A histidine on a loop of the target stood at the edge of the binding site, beside a patch of hydrophobic side chains. The target was a viral metagenome protein containing a proliferating cell nuclear antigen (PCNA) C-terminal domain, and the binder was a nanobody. All structures and effects on binding were computed, not measured.

Target sequence: MKLIINDKIKKDAFISIFQLLKTSSSSIRLIFDKNYMYIQGMDKSHICLFDIKIFSSWFDNYELLENDISNISLCTQFFHNIISMTQDKHSLNIHYDNNPDAIFIDLICQQDGSDYNKYFRLPLTDYETESVLIPEVDYDAEFSISSKKFCELCSQLLIFGDVMNVKCNEDKIDLASTGVGGEMAVNIPIDDLSEFSISEGESINLSYSLNYIHKMCLTTKLSSEICLSISQELPLRIKYDLGSESYVTFFIAPRISDD

Starting nanobody, numbered sequentially along the chain: DVQLVESGGGLVQPGGSLRLSCAASGFTSNRYEMGWFRQAPGKEREFIGAILIRSGFPFYAVSVKGRFTISRDNSKNTLYLQMNSLRPEDTAVYYCAAPRRLTWSSEEGFEYWGQGTLVTVSS

Predicted starting complex, target first:
Amino acid sequence: MKLIINDKIKKDAFISIFQLLKTSSSSIRLIFDKNYMYIQGMDKSHICLFDIKIFSSWFDNYELLENDISNISLCTQFFHNIISMTQDKHSLNIHYDNNPDAIFIDLICQQDGSDYNKYFRLPLTDYETESVLIPEVDYDAEFSISSKKFCELCSQLLIFGDVMNVKCNEDKIDLASTGVGGEMAVNIPIDDLSEFSISEGESINLSYSLNYIHKMCLTTKLSSEICLSISQELPLRIKYDLGSESYVTFFIAPRISDD
Amino acid sequence: DVQLVESGGGLVQPGGSLRLSCAASGFTSNRYEMGWFRQAPGKEREFIGAILIRSGFPFYAVSVKGRFTISRDNSKNTLYLQMNSLRPEDTAVYYCAAPRRLTWSSEEGFEYWGQGTLVTVSS
Repeated sequence: MKLIINDKIKKDAFISIFQLLKTSSSSIRLIFDKNYMYIQGMDKSHICLFDIKIFSSWFDNYELLENDISNISLCTQFFHNIISMTQDKHSLNIHYDNNPDAIFIDLICQQDGSDYNKYFRLPLTDYETESVLIPEVDYDAEFSISSKKFCELCSQLLIFGDVMNVKCNEDKIDLASTGVGGEMAVNIPIDDLSEFSISEGESINLSYSLNYIHKMCLTTKLSSEICLSISQELPLRIKYDLGSESYVTFFIAPRISDD
Repeated sequence: DVQLVESGGGLVQPGGSLRLSCAASGFTSNRYEMGWFRQAPGKEREFIGAILIRSGFPFYAVSVKGRFTISRDNSKNTLYLQMNSLRPEDTAVYYCAAPRRLTWSSEEGFEYWGQGTLVTVSS
């Protein structure tokens, strides 16, 4: 098995995936198909599901041999620490043998004298998880916003409370949080959004755990835009489009009243 | 108190179909999740799938995709598991369950359990 990423923007995006995942899960399982790398898992509380597919065309090289082991598990924090050492002039090379006990990460300089080649061995873990199938559904509202701006808003809202209230209609989106120290509200005009859709005549008033949303928006290098899909009593969907049909998606279970 | 009671288990031939029911009571809100698990002899309890009761949003383990369907009848407070194309490896005690909070696919999140109903798939 061999992966190569040369492009700076794609290296930054790849590193950012594992920057987000390390806050959710200490171990992850990578599933290699002929056409894509797949990651699914959930956080420790089992409230957030991550579903990630990176197609072979997204990489500069993607090579899975018929006899290669197609499923490996690794420590998320250590993997992120290693790949984060990648410099702009490095080629990020990830590979393993057909019966591996470790994954190898090579940071290879593309021009002489720019930096040192670095070679890493990361032992595999025996972490196992079962995948779930999430149906495609039509959401009542969807919007896309600058990932940088949304991350800033989530950080600010989190100062005042751990629940994000979302109100939206055809004209605007209002985000709010309330707590002991005060409250914050944000009005987002629809004209500021790159994409927006809402079911005709629909008015949304929903609440989500801001801690989970904030964790999923901590990086702006994954993509310049973030897409939120919201419906009453459906999981909140947070999606980053990586291009080449590749994506990073988080599903956050809806809040319920206590009995 | 929350109570869950499964029914509809029995003996079925390979390739056959069976529908399980779970009667639910004691919930004070219609915003809850219910799921199905199974446990074969000598094995750990395995997640089958779940549904958000109010929306009807279902999700399933990969192992049962296309063969099993979860539905509900909110007027009867009843959860269903429709099992088609049954195989001998589907032989297990089947449980309905509900979490204290909405959660994804793990036994760890489910606090309320029925007593189970036995399904035997044998020729």

In the starting model, binder Trp104 in CDR3 lay against that histidine, target His46, and the neighboring patch. CDR2 met the target around Pro135 and Glu233 to Pro235, while the framework made backbone hydrogen bonds with target Ser131 and Leu133.

## Design 1: Ser55Arg and Glu108Asp

Binder Ser55 in CDR2 hydrogen-bonded to the backbone of target Glu233, and Glu108 in CDR3 grazed target His46. Mutating both brought a large predicted loss, and the start remained the running best. No reliable pose emerged; arginine may have been too bulky for serine's place, but neither mutation was tested alone.

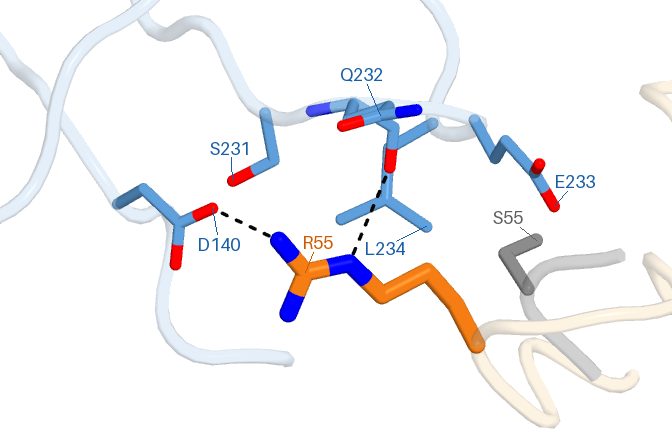
Ser55Arg near target Gln232, Glu233 and Leu234, with the old side chain gray, the new one orange and target residues blue. The close-ups each come from a single predicted structure, whose polar contacts are dashed; some don't hold up in repeat predictions, and the text doesn't count them.

## Design 2: Pro58Ile

Binder Pro58 in CDR2 rested on target Pro135. With isoleucine, the modelled interface held about level, and the mutation was not kept. Ile58 only brushed Pro135, a lighter contact perhaps offset by new ones from binder Ala61 and Ser63 to target Glu130.

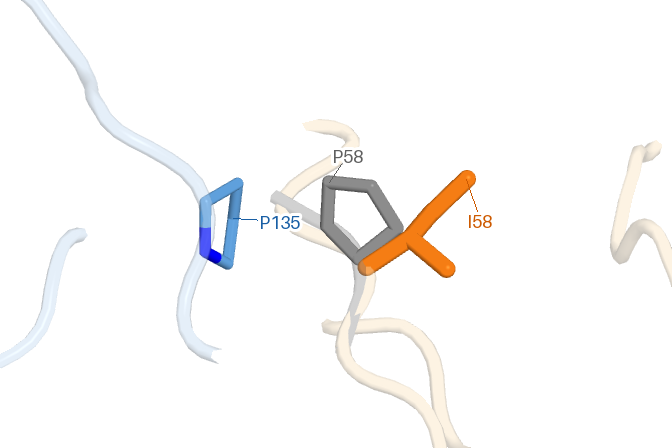
Pro58Ile beside target Pro135.

## Design 3: Phe59Asp and Glu108Asp

Binder Phe59 in CDR2 lightly touched target Leu133, Ile134 and Pro135, as Glu108 did target His46. The modelled interface deteriorated sharply, and the pair was dropped. The nanobody could not be placed with confidence. A charge beside hydrophobic residues was a plausible cause, although Glu108Asp could also have contributed.

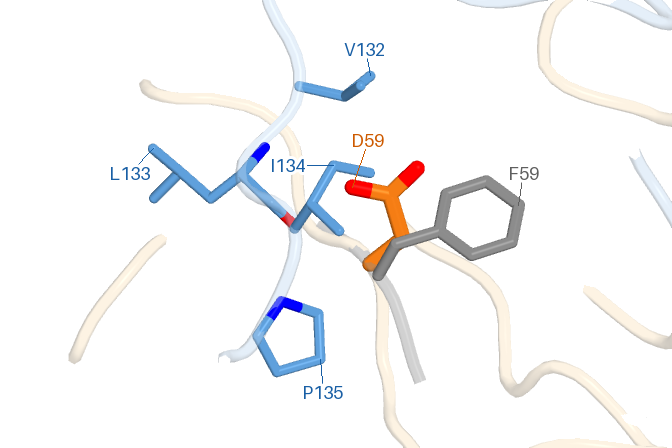
Phe59Asp, laid onto the earlier design's pose, beside target Val132 to Pro135.

## Design 4: Leu102Phe and Thr103Val

In CDR3, binder Leu102 contacted target Pro254 and Ile256, and Thr103 leaned on target His46. The two mutations gave a predicted gain, making this design the running best. Phe102 kept leucine's contacts and added target Pro235 and Ala253, while Val103 only skimmed target Ser45 and His46. Broader hydrophobic packing at 102 may have helped, but the two effects were not separated.

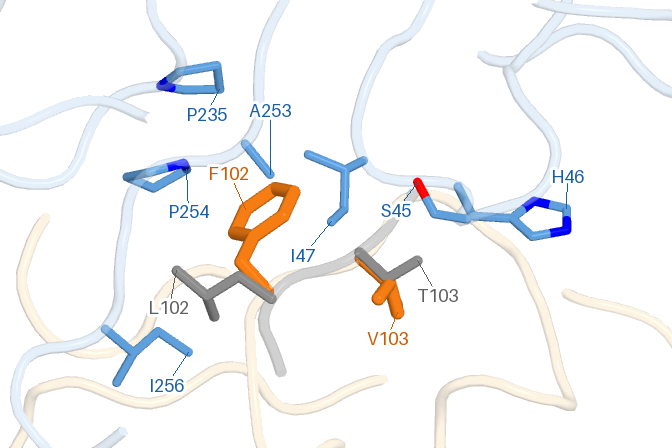
Leu102Phe and Thr103Val with target His46, Pro235, Ala253, Pro254 and Ile256.

## Design 5: Phe57Leu and Val103Ala

Binder Phe57 in CDR2 spanned target Pro135, Val137, Leu234 and Pro235, whereas Val103 hardly reached target Ser45 and His46. A predicted loss followed, leaving design 4 in place. Leu57 retained only Val137, and Ala103 made little contact. Target Glu233 also lost its salt bridge with binder Arg31 and its hydrogen bond from Ser55. Leucine probably could not cover the surface that the ring had, though alanine's share was unknown.

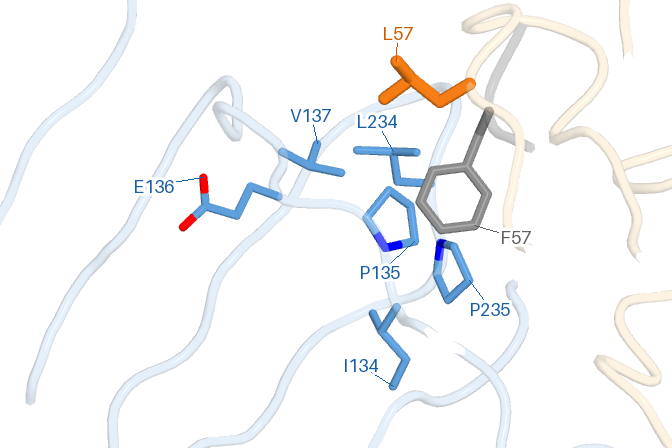
Phe57Leu among target Pro135, Val137, Leu234 and Pro235.

## Design 6: Leu52Arg and Phe59Ile

In the running best, CDR2 residue Leu52 made glancing contact with target Glu233, Pro235 and Pro254, and Phe59 with target Val132 and Leu133. This pair was discarded after a large predicted loss. There was no dependable pose to inspect, but a long, charged side chain may have suited the target's prolines poorly, or the ring at 59 may have mattered.

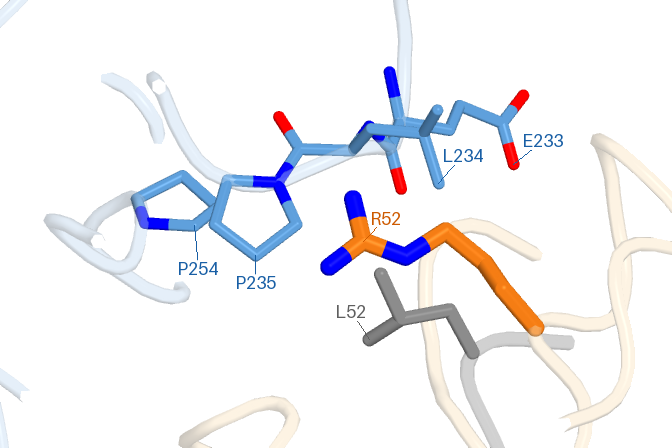
Leu52Arg near target Glu233, Pro235 and Pro254.

## Design 7: Arg101Gly and Phe102Asp

Binder Arg101 in CDR3 lay against target Ile47, and Phe102 covered target Pro235, Ala253, Pro254 and Ile256. With both replaced, the modelled interface deteriorated greatly, so design 4 stood. The pose was uncertain. Glycine removed a contacting side chain and aspartate offered a charge to a nonpolar surface, and either could have been responsible.

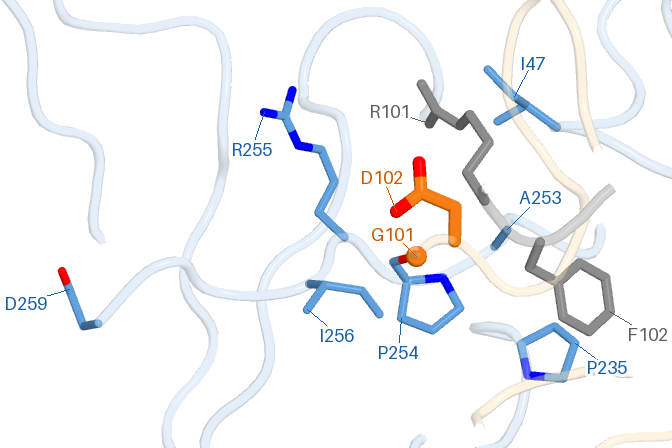
Arg101Gly and Phe102Asp with target Ile47, Pro235, Ala253, Pro254 and Ile256.

## Design 8: Phe59Tyr

This mutation added a hydroxyl to binder Phe59, whose ring just reached target Val132 and Leu133. The predicted gain was large, and the design became the running best. Tyr59 settled against Val132 as binder Val62 lost that contact, and the Trp104 backbone gained a hydrogen bond to target His46. The nanobody may have seated better, although these modest changes did not fully explain the size of the gain.

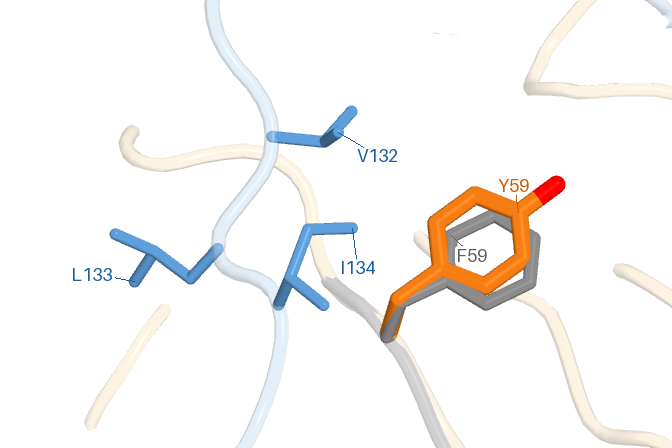
Phe59Tyr beside target Val132, Leu133 and Ile134.

## Design 9: Arg54Tyr and Phe57Leu

Binder Arg54 in CDR2 touched target Glu233, and Phe57 still bridged target Pro135, Val137, Leu234 and Pro235. The result was a large predicted loss against design 8, and neither mutation was retained. No trustworthy pose was found. Losing the ring at 57 may have hurt, in keeping with design 5, as may removing a positive charge beside Glu233.

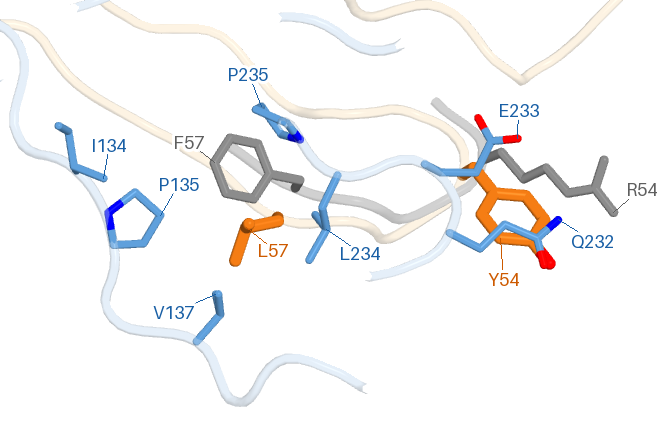
Arg54Tyr and Phe57Leu near target Pro135, Val137, Glu233 and Pro235.

## Design 10: Phe57Ile and Trp104Lys

Binder Trp104 contacted target Met42, His46, Ile47, Cys48, Leu49, Ile134, Pro235 and Phe251, while Phe57 occupied the adjoining surface around target Pro135 and Leu234. The modelled interface deteriorated severely, and the design was set aside. It had no confident placement. A flexible, charged lysine was probably a poor substitute for the broad indole ring, though Phe57Ile confounded the comparison.

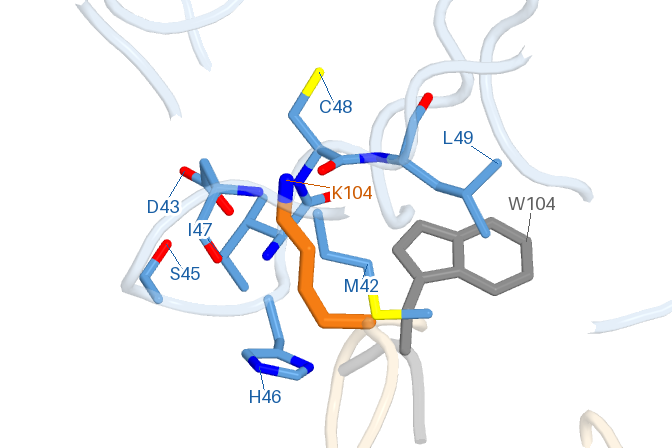
Trp104Lys, laid onto the earlier design's pose, near target Met42, His46, Ile47 and Leu49.

## Design 11: Tyr59Leu and Ser106Gly

Binder Tyr59 rested on target Val132, and Ser106 in CDR3 on target His46. Replacing them produced a large predicted loss, so design 8 stayed the running best. Leu59 still met Val132, but Gly106 scarcely reached His46, and binder Trp104 lost target Ile134. This loosening may have outweighed the new contacts, including a salt bridge from binder Arg54 to target Glu233; which mutation caused it was unclear.

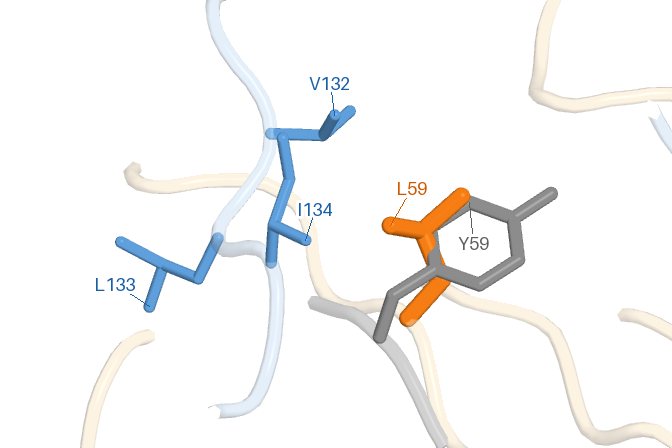
Tyr59Leu beside target Val132, Leu133 and Ile134.

## Design 12: Ser106Asn

Binder Ser106, in contact with target His46, became asparagine. The modelled interface was essentially unchanged, and serine stayed. Asn106 made the same contact, suggesting that either small polar side chain could serve.

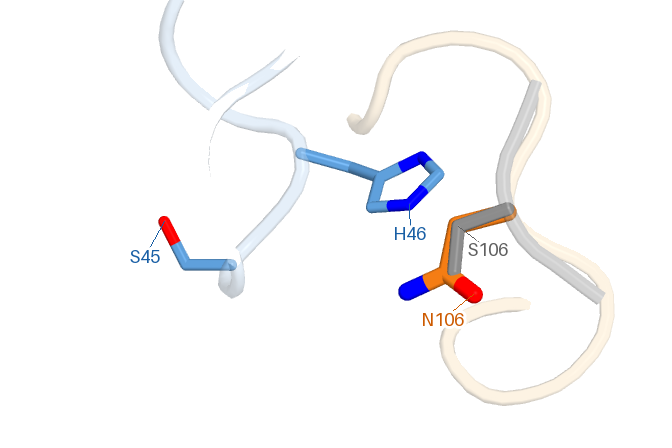
Ser106Asn beside target Ser45 and His46.

## Design 13: Pro58Ile and Phe102Met

In the running best, binder Pro58 grazed target Pro135, and Phe102 touched target Ala253, Pro254 and Ile256. The modelled interface improved, and both mutations were carried forward. Ile58 remained marginal, while Met102 exchanged Ile256 for target Pro235. Binder Ser55 and Val62 gained contacts with target Leu234 and Val132, respectively, and Ser63 lost its hydrogen bonds to target Glu130. Since Pro58Ile alone had been neutral, flexible methionine was the likelier contributor, though that test used an earlier background.

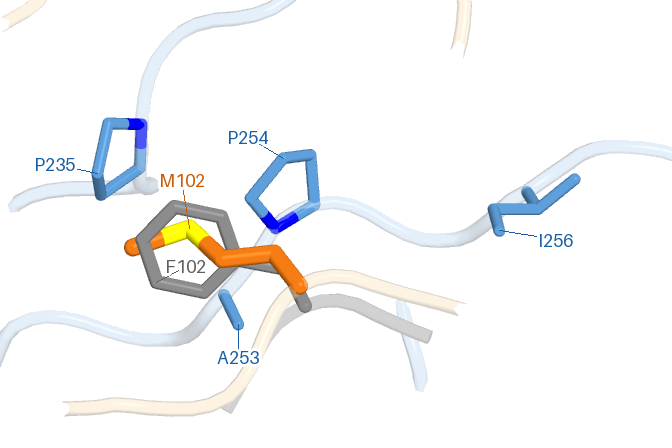
Phe102Met among target Pro235, Ala253, Pro254 and Ile256.

## Design 14: Arg54Lys

Binder Arg54 lay against target Glu233. Lysine brought no appreciable predicted gain or loss and was not adopted. It preserved both the contact and the positive charge, which probably explained the tie.

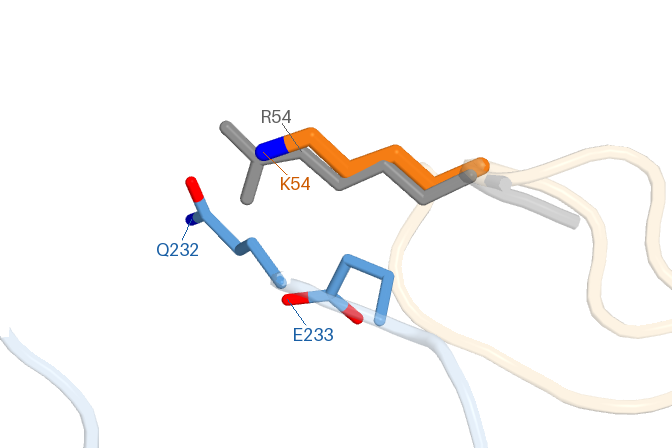
Arg54Lys beside target Gln232 and Glu233.

## What the predictions favored

Design 13 was the overall best, with a large predicted gain over the start and a confidently modelled interface. It differed from the start by Pro58Ile, Phe59Tyr, Leu102Met and Thr103Val.

Final sequence: DVQLVESGGGLVQPGGSLRLSCAASGFTSNRYEMGWFRQAPGKEREFIGAILIRSGFIYYAVSVKGRFTISRDNSKNTLYLQMNSLRPEDTAVYYCAAPRRMVWSSEEGFEYWGQGTLVTVSS

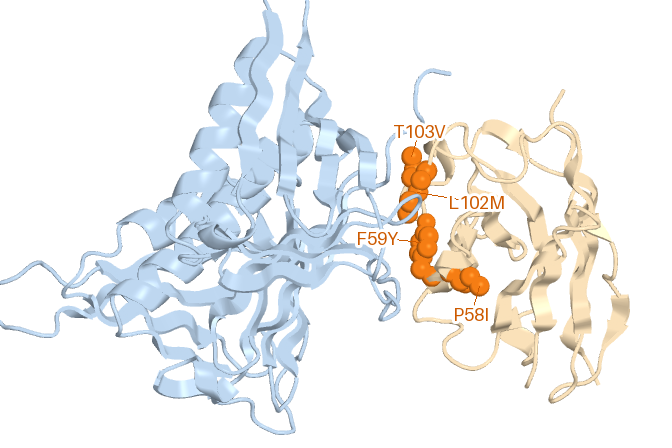
The final complex, with the target pale blue, the binder pale orange and side chains that differ from the start as orange spheres.

The predictions favored a binder built around two aromatic residues: Trp104 on the hydrophobic patch beside target His46, and Phe57 across target Pro135, Val137, Leu234 and Pro235. Tyrosine at 59, against target Val132, gave the only predicted gain traced to a single mutation. At 102, the favored designs carried phenylalanine or methionine against target Ala253 and Pro254.

Around this core, binder position 54 accepted arginine or lysine, and 106 serine or asparagine. Binder Ser55 and Arg101 hydrogen-bonded to the target backbone, as did framework Tyr60 and Val62, which were never mutated. On the evidence of paired mutations only, the predictions argued against new charges at binder positions 52, 55, 59, 102 and 104, aliphatic replacements for the rings at 57 and 59, and glycine at 101 or 106.